# Designing a minibinder for the heme chaperone HemW

The target was the heme chaperone HemW from Peptoniphilaceae, possibly a single domain of it.

Target sequence: MEKVGCYIHIPFCQKKCYYCDFCAYMNVENRVKPYIKNLIKEIKLYQERLNIEIDTIHIGGGTPSYVDAKYIEEIVNEIKKFKIEKIKEFTIECNPNFISKEKLAIYKDIGINRISLGVQSFDDEVLKEIGRNHTADIALKDIDMIRDAGFDNLSFDLMLNLPRQTYKSVKNELAMVKKISPEHISWYSLILEEGSRFYALDKKGQARLDGR

Starting minibinder: MKYSLEERQENKRRLREMLEDFSLENIIRVFSSLPDEIIDDPLMIDFYFELIRERLEKKEGDYEVRGGVAPDGLYMLEIKRKGSNVITLYFRRR

Here is the predicted structure of the unmutated complex.
């Protein structure tokens, strides 16, 4: 029996990020339920066709934490019908402002053991320039909530080459990372994707990337 | 090959200069400003990863350094100081 990682794509978010070029649906609850229903049908088809053991689960996409945790629970309960001896890593991607004690309790109960938080920057002016709706303070409060819920594996997604970022900004980000002590940092260098709002702004000379 | 041997040797020299300071801050700064002739050339990406590994892992010994390609096709450089956080840098191939 082959051991495989399971990736679940949840393509919903409140607002499309300026730098994102993948397909994401905004603010459409009436599309969430049919999507989840069809996703569960797909999972059932793989259960009938494949003899596999799942050893990792990653729930990503737009903002998985935007949708009601009941949908995440339904998906996971279906995935648990596969052979699972031990989950090495069970991640959900979250964004600041879309976390609550109630959601985190459900995530913990269904076996999620890693939170990947889309902080992007701890500089409020940088966050504003890239079209994010959260602030550093909101992210810090959510981090505290995540730790209080008992998550011992926290990862931040941070971005490089954002507008207004400088060498001093990177030093300040590293100081904040040291203070918070997440288990992992994923630091992405921004490459403009054709079709994103940020790409359009750069072509008009309204955004400046550092270091290019 | 898109780049000549001579062009690649010059690019290696430039990258060594950018990385004379091996502080984590400078490694991140250099990573954020990699020029196209490095990003576009897999051999230059391999050289960049090996240069970091040579300095941090092989010479100093306090680090574990792993370079490669993630399942989604992004180049990745994983840097772990023993007993500390893991930092993974990601960038997109063209």
């Amino acid at each position: 029996m082959e051991k495989v990682g399971c990736y679940i794509h949840i393509p919903f978010c409140q607002k499309k990020c300026y730098y994102c070029d993948f397909c994401a649906y905004m603010n459409v609850e009436n599309r969430v339920k049919p999507y989840i229903k069809n996703l569960i049908k797909e999972i059932k088809l793989y259960q009938e066709r494949l003899n596999i053991e799942i050893d990792t689960i990653h729930i990503g996409g737009g903002t998985p934490s935007y949708v009601d945790a009941k949908y995440i629970e339904e998906i996971v309960n279906e995935i648990k019908k596969f052979k699972i001896e031990k989950i090495k890593e069970f991640t959900i991607e979250c964004n600041p402002n879309f976390i609550s004690k109630e959601k985190l309790a459900i995530y913990k109960d269904i076996g999620i053991n890693r939170i990947s938080l889309g902080v992007q920057s701890f500089d409020d002016e940088v966050l504003k320039e890239i079209g994010r709706n959260h602030t550093a303070d909101i992210a810090l409060k959510d981090i505290d909530m995540i730790r209080d819920a008992g998550f011992d594996n926290l990862s931040f997604d941070l971005m490089l080459n954002l507008p207004r970022q400088t060498y001093k900004s990177v030093k300040n980000e590293l100081a904040m990372v040291k203070k918070i002590s997440p288990e992992h940092i994923s630091w992405y260098s921004l490459i403009l994707e054709e079709g994103s709002r940020f790409y359009a702004l750069d072509k008009k000379g309204q955004a400046r990337l550092d270091g290019r | 090959m898109k780049y000549s041997l001579e062009e690649r040797q010059e690019n290696k020299r430039r990258l060594r200069e950018m990385l004379e300071d091996f502080s984590l801050e400078n490694i991140i700064r250099v990573f954020s400003s990699l020029p196209d002739e490095i990003i576009d050339d897999p051999l230059m990406i391999d050289f960049y990863f090996e240069l970091i590994r040579e300095r941090l892992e092989k010479k100093e010994g306090d680090y574990e350094v792993r370079g490669g390609v993630a399942p989604d096709g992004l180049y990745m450089l994983e840097i772990k100081r023993k007993g500390s956080n893991v930092i993974t840098l990601y960038f997109r191939r063209r």

All structures and changes in binding described here were computed, not measured.

## Step 1: T88S/L89M

T88S/L89M, in the binder's third strand, gave a poorer predicted binder. In the starting design, T88 hydrogen-bonded to target H184 and paired with the backbone of target I185 and W187, while L89 lay against W187. The variant could not be placed reliably. Losing threonine's strand-favoring β-branch may have loosened the pairing, but the two mutations were not separated.

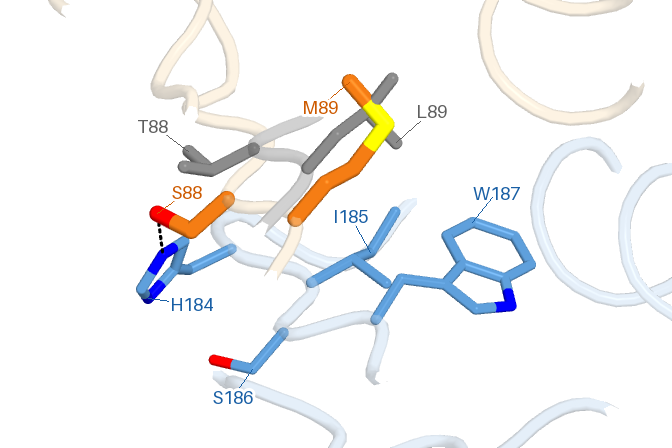
T88S/L89M beside target H184, I185, S186 and W187, with old side chains in gray, new ones in orange and target residues in blue. Throughout, dashed lines are the polar contacts of just the one model drawn; a bond that most other predictions lack is treated as absent in the text.

## Step 2: T88Y

T88Y alone was predicted to be deleterious. Again no dependable pose emerged, so new contacts could not be assigned. The much larger tyrosine probably could not reproduce threonine's hydrogen bond to target H184 while keeping the strands aligned.

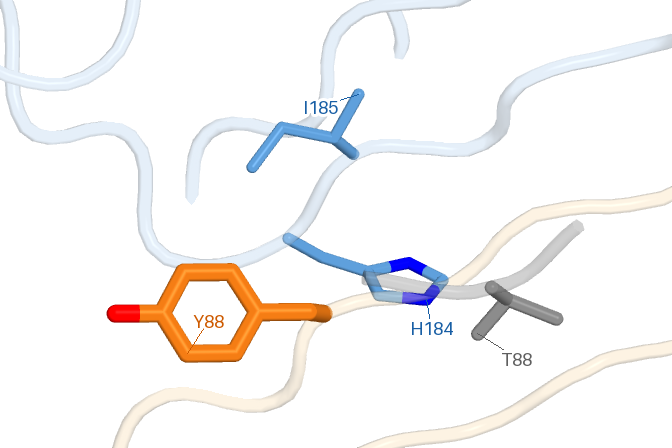
T88Y laid onto the earlier design's pose, near target H184 and I185.

## Step 3: V86S

V86S, earlier in the same strand, brought a predicted loss. Valine had rested against target H184 and made backbone hydrogen bonds with target E183 and I185, whereas the serine variant's placement was uncertain. Serine has the same backbone groups, but without a β-branch it may hold them less firmly in an extended shape. The starting sequence remained the working design.

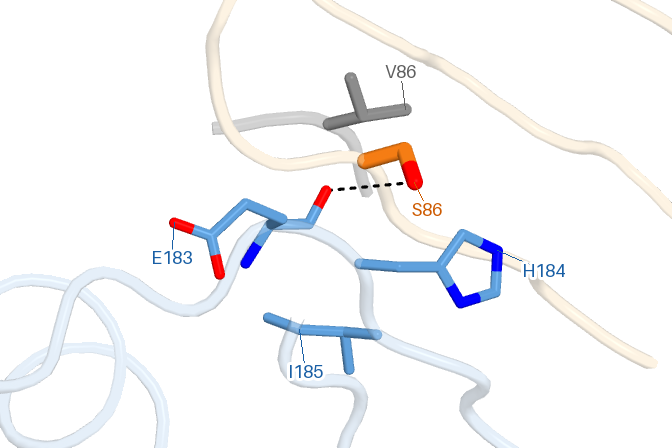
V86S with target E183, H184 and I185.

## Step 4: N85P

N85P, in the loop leading into the third strand, produced a large predicted gain. Asparagine had hydrogen-bonded to the backbone of target P182. Proline instead nestled against target V177 and P182, while binder I87 lost its packing with target I185. The compact nonpolar ring plausibly suited this patch, and its restricted backbone may have steadied the entry to the strand. The variant became the working design.

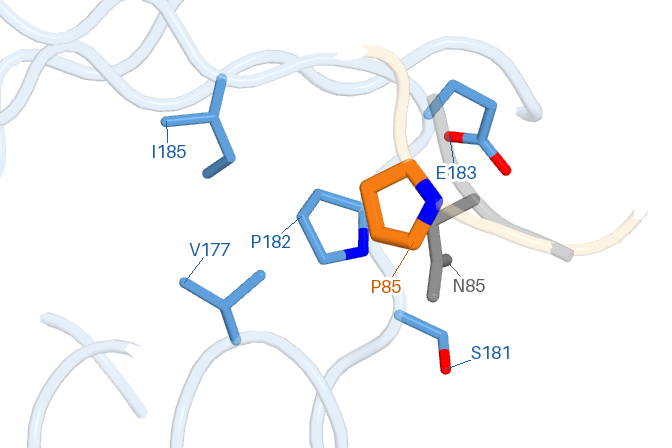
N85P among target V177, S181, P182, E183 and I185.

## Step 5: L74Q/L89R

L74Q/L89R, in the second and third strands, made a poorer predicted binder, and the binder adopted a different pose. Its residue 74 moved from target Y188 to I191, and R89 found no lasting partner where leucine had met target W187. Polar replacements probably suited these aromatic surfaces less well than leucine, though either mutation could have been responsible.

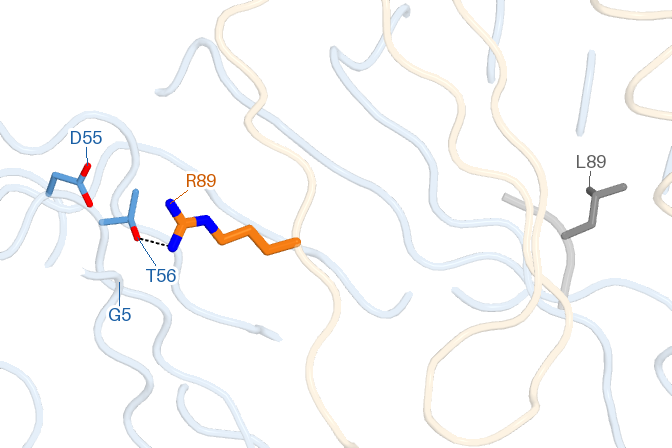
L89R with the old binder laid onto the new pose, near target G5, D55 and T56.

## Step 6: L89W

A predicted loss followed L89W. Tryptophan kept the contact with target W187, and binder I87 regained target I185. However, binder I28 parted from target V170, and binder P85 from target V177. The larger ring may have been accommodated at the expense of packing elsewhere, so hydrophobicity alone did not seem to be enough.

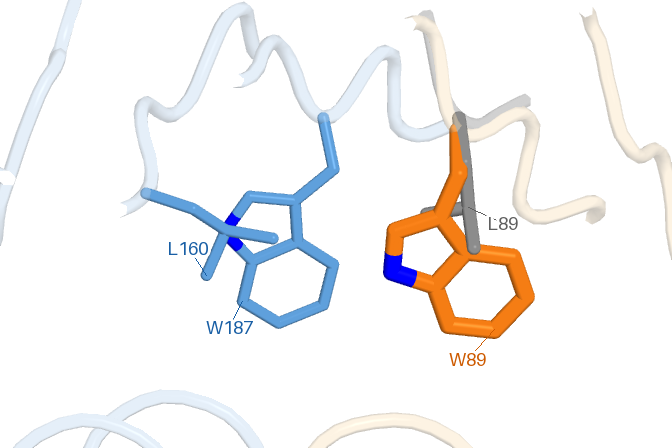
L89W next to target L160 and W187.

## Step 7: R29F/S33Q

R29F/S33Q, in the second helix, was predicted to be beneficial. Arginine had leaned on target Y167, whereas phenylalanine covered target T166, Y167 and V170. Q33 grazed target Q165, where serine had made no regular contact, and binder L24 gained packing against target L174. An aromatic ring on this largely nonpolar surface is the likelier explanation, although this step did not isolate it. Both mutations were carried forward.

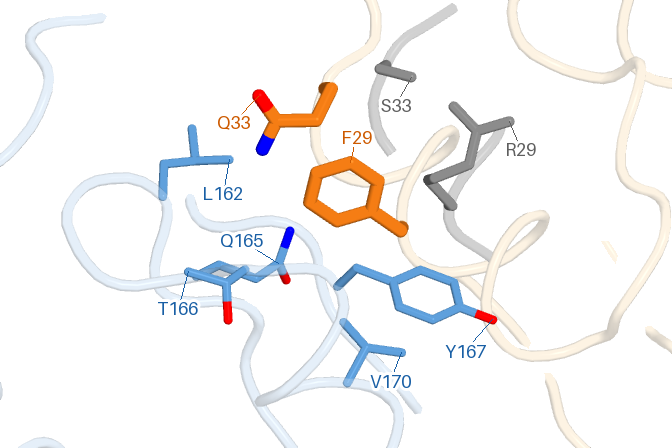
R29F/S33Q facing target L162, Q165, T166, Y167 and V170.

## Step 8: F91M

F91M, at the end of the third strand, yielded a better predicted binder and joined the working design. Phenylalanine had only brushed target S189 and I191, and methionine only brushed S189. Binder F31 also lost its packing against target L160. These contacts do not explain the gain.

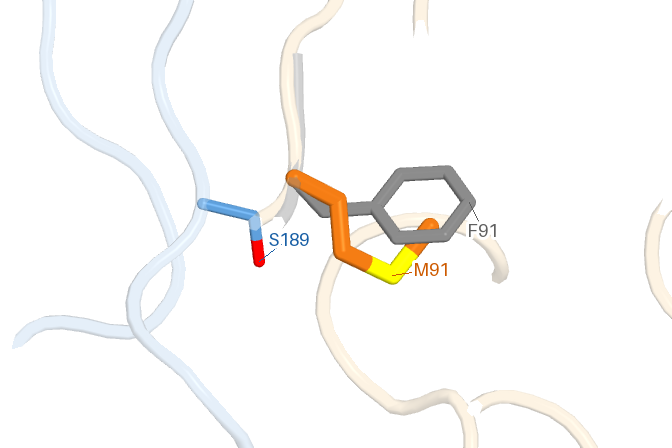
F91M near target S189, with the old binder laid onto the new pose.

## Step 9: Q33L/Y90T

Q33L/Y90T, in the second helix and third strand, caused a large predicted loss. In the working design, Q33 now hydrogen-bonded to target N161, and leucine made no lasting contact in its place. T90 kept tyrosine's backbone pairing with target W187 and S189 and its contact with Y188, but no longer reached S186.

The pose shifted. Binder F31 regained target L160, while binder I28, L74 and P85 lost target L160, Y188 and S181, respectively. The broad tyrosine ring may have helped seat the binder, but its share of the loss was not isolated.

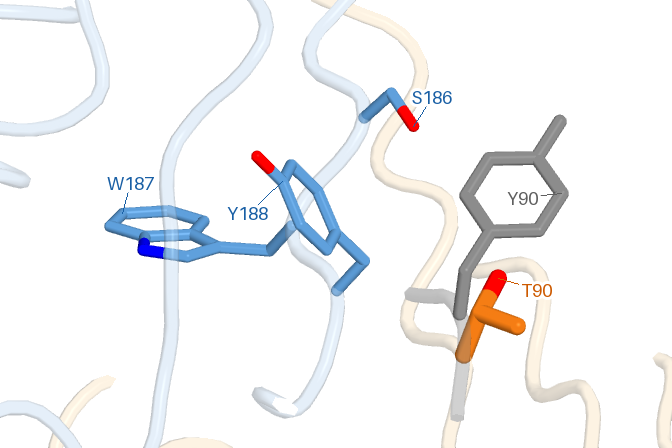
Y90T alongside target S186, W187 and Y188.

## Step 10: P85Y/R94L

P85Y/R94L, in the loops flanking the third strand, was predicted to be deleterious. Proline had been sitting against target V177, S181 and P182, whereas tyrosine merely skimmed P182 and E183. At the binder's C-terminus, leucine replaced arginine's glancing contact with target I191 by a backbone hydrogen bond, and packed against target Y19 and L190.

In the shifted pose, binder I87 and M91 packed against target I185 and I191. Binder R92 traded target I191 for backbone pairing with S189, and binder L74 lost target Y188. The new contacts apparently did not make up for those given up, including proline's.

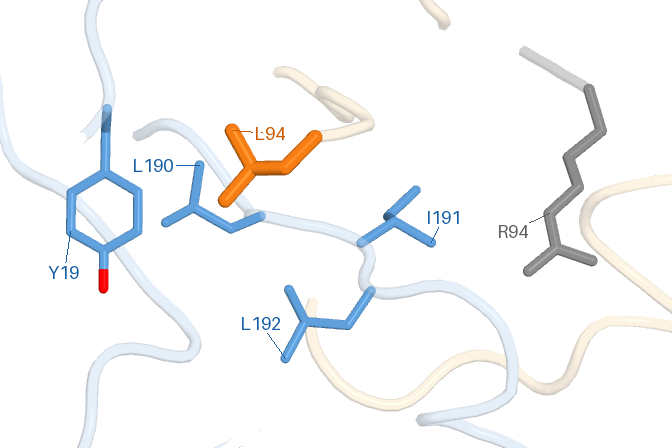
R94L with target Y19, L190, I191 and L192, the old binder laid onto the new pose.

## Step 11: F29L/I87V

F29L/I87V, in the second helix and third strand, was a poorer predicted binder. Leucine retained target Y167 but lost T166. V87 settled against target I185, where isoleucine had only lightly touched L174, I185 and W187, and binder P85 lost target S181. Reduced coverage by residue 29 is a plausible cause, although I87V may have contributed.

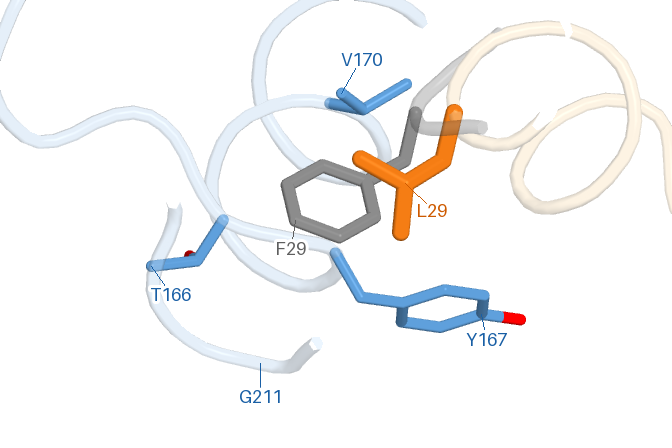
F29L near target T166, Y167 and V170.

## Step 12: Q33S/V86T

Q33S/V86T was predicted to be neutral and was not kept. S33 gave up the hydrogen bond to target N161, suggesting that this bond mattered little. T86 preserved valine's backbone pairing with target E183 and I185 and its packing against H184. Since serine had fared poorly at position 86, β-branching seemed more important there than a wholly nonpolar side chain.

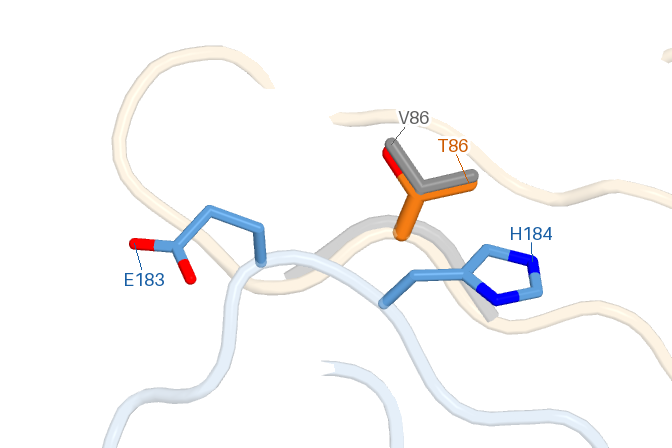
V86T beside target E183 and H184.

## Step 13: D21I/P85W

The loop mutations D21I/P85W led to a predicted loss. I21 dropped aspartate's faint contact with target Y167. W85 only grazed target P182 and E183, forfeiting proline's close fit with V177, S181 and P182. A new salt bridge from binder E25 to target K178 and packing of binder I87 against target I185 did not compensate. As with tyrosine, a large ring seemed ill suited to position 85, though neither was tested alone.

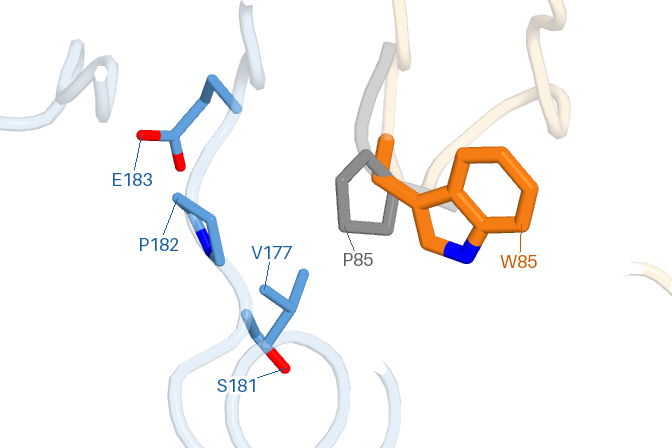
P85W with target V177, S181, P182 and E183.

## Step 14: R92K

R92K, just beyond the third strand, left predicted binding essentially unchanged and was not adopted. Lysine kept arginine's contact with target I191 and added packing and a salt bridge with target E193. Exposed charge pairs often gain little over their interactions with water, which may have been the case here.

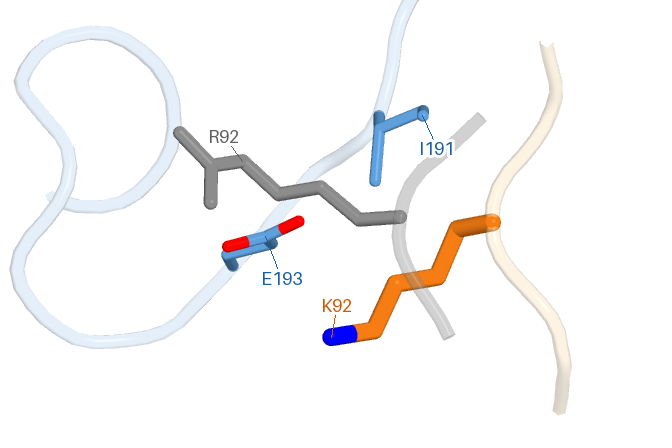
R92K near target I191 and E193.

## Step 15: Q33K

Q33K, in the second helix, brought neither a predicted gain nor a loss, so glutamine stayed. Lysine, also a hydrogen-bond donor, maintained the bond to target N161, and its charge offered no apparent advantage.

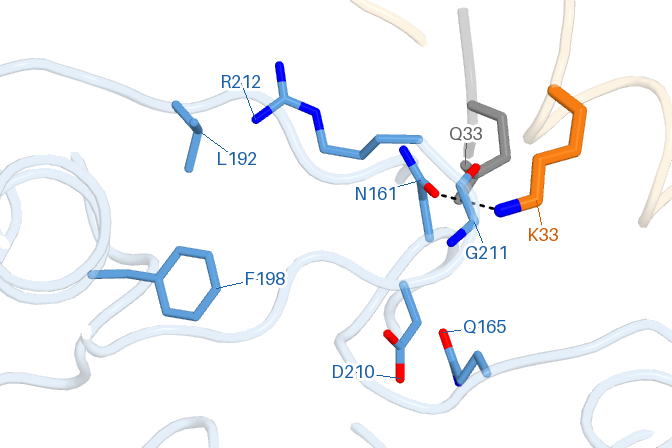
Q33K amid target residues including N161, Q165 and D210.

## Step 16: R14S/F29W

R14S/F29W was predicted to be neutral, and the working design stood. Binder residue 14, in the first helix, had no regular target partner in either form. W29 covered target T166 and Y167 as phenylalanine had, while binder P85 lost target S181. Either aromatic ring appeared to serve, with no benefit from extra size.

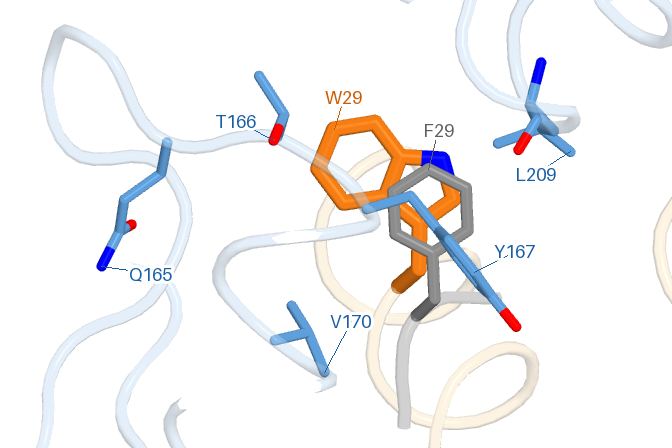
R14S/F29W with target Q165, T166, Y167, V170 and L209.

## The final design

The best design carried R29F/S33Q/N85P/F91M. It was a far better predicted binder than the starting sequence, and its interface was modelled with confidence.

Final sequence: MKYSLEERQENKRRLREMLEDFSLENIIFVFSQLPDEIIDDPLMIDFYFELIRERLEKKEGDYEVRGGVAPDGLYMLEIKRKGSPVITLYMRRR

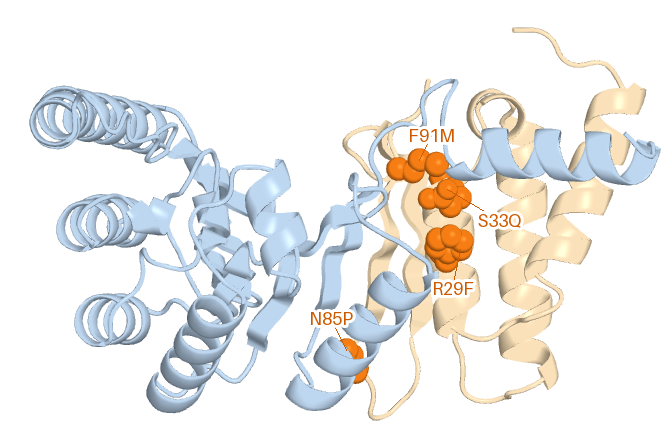
The final complex, with the target in pale blue, the binder in pale orange and side chains that differ from the start as orange spheres.

## What HemW wants from a binder

The predictions favor a binder strand that pairs with the target backbone from E183 to S189 through binder positions 86, 88 and 90. The preferred side chains were β-branched valine or threonine at 86, threonine at 88 to bond with target H184, and probably tyrosine at 90 to span target S186 and Y188. Leucines at 74 and 89 suited target Y188 and W187. Proline at 85, against target V177 and P182, gave the clearest predicted gain, and methionine outdid phenylalanine at 91 for reasons that remained unclear.

The binder's second helix supplied the rest of the interface, with L24, E25, I28 and S32 covering a surface that included target L160, Y167, V170 and L174. The predictions appear to favor an aromatic residue at binder position 29, against target T166 and Y167. Binder position 33 tolerated several polar residues, and 92 accepted arginine or lysine.

The predictions argue against serine at binder position 86, bulky aromatics at 88, 89 and probably 85, and polar replacement of leucines 74 and 89 together. Extra contacts at the rim did not make up for disturbing this central fit.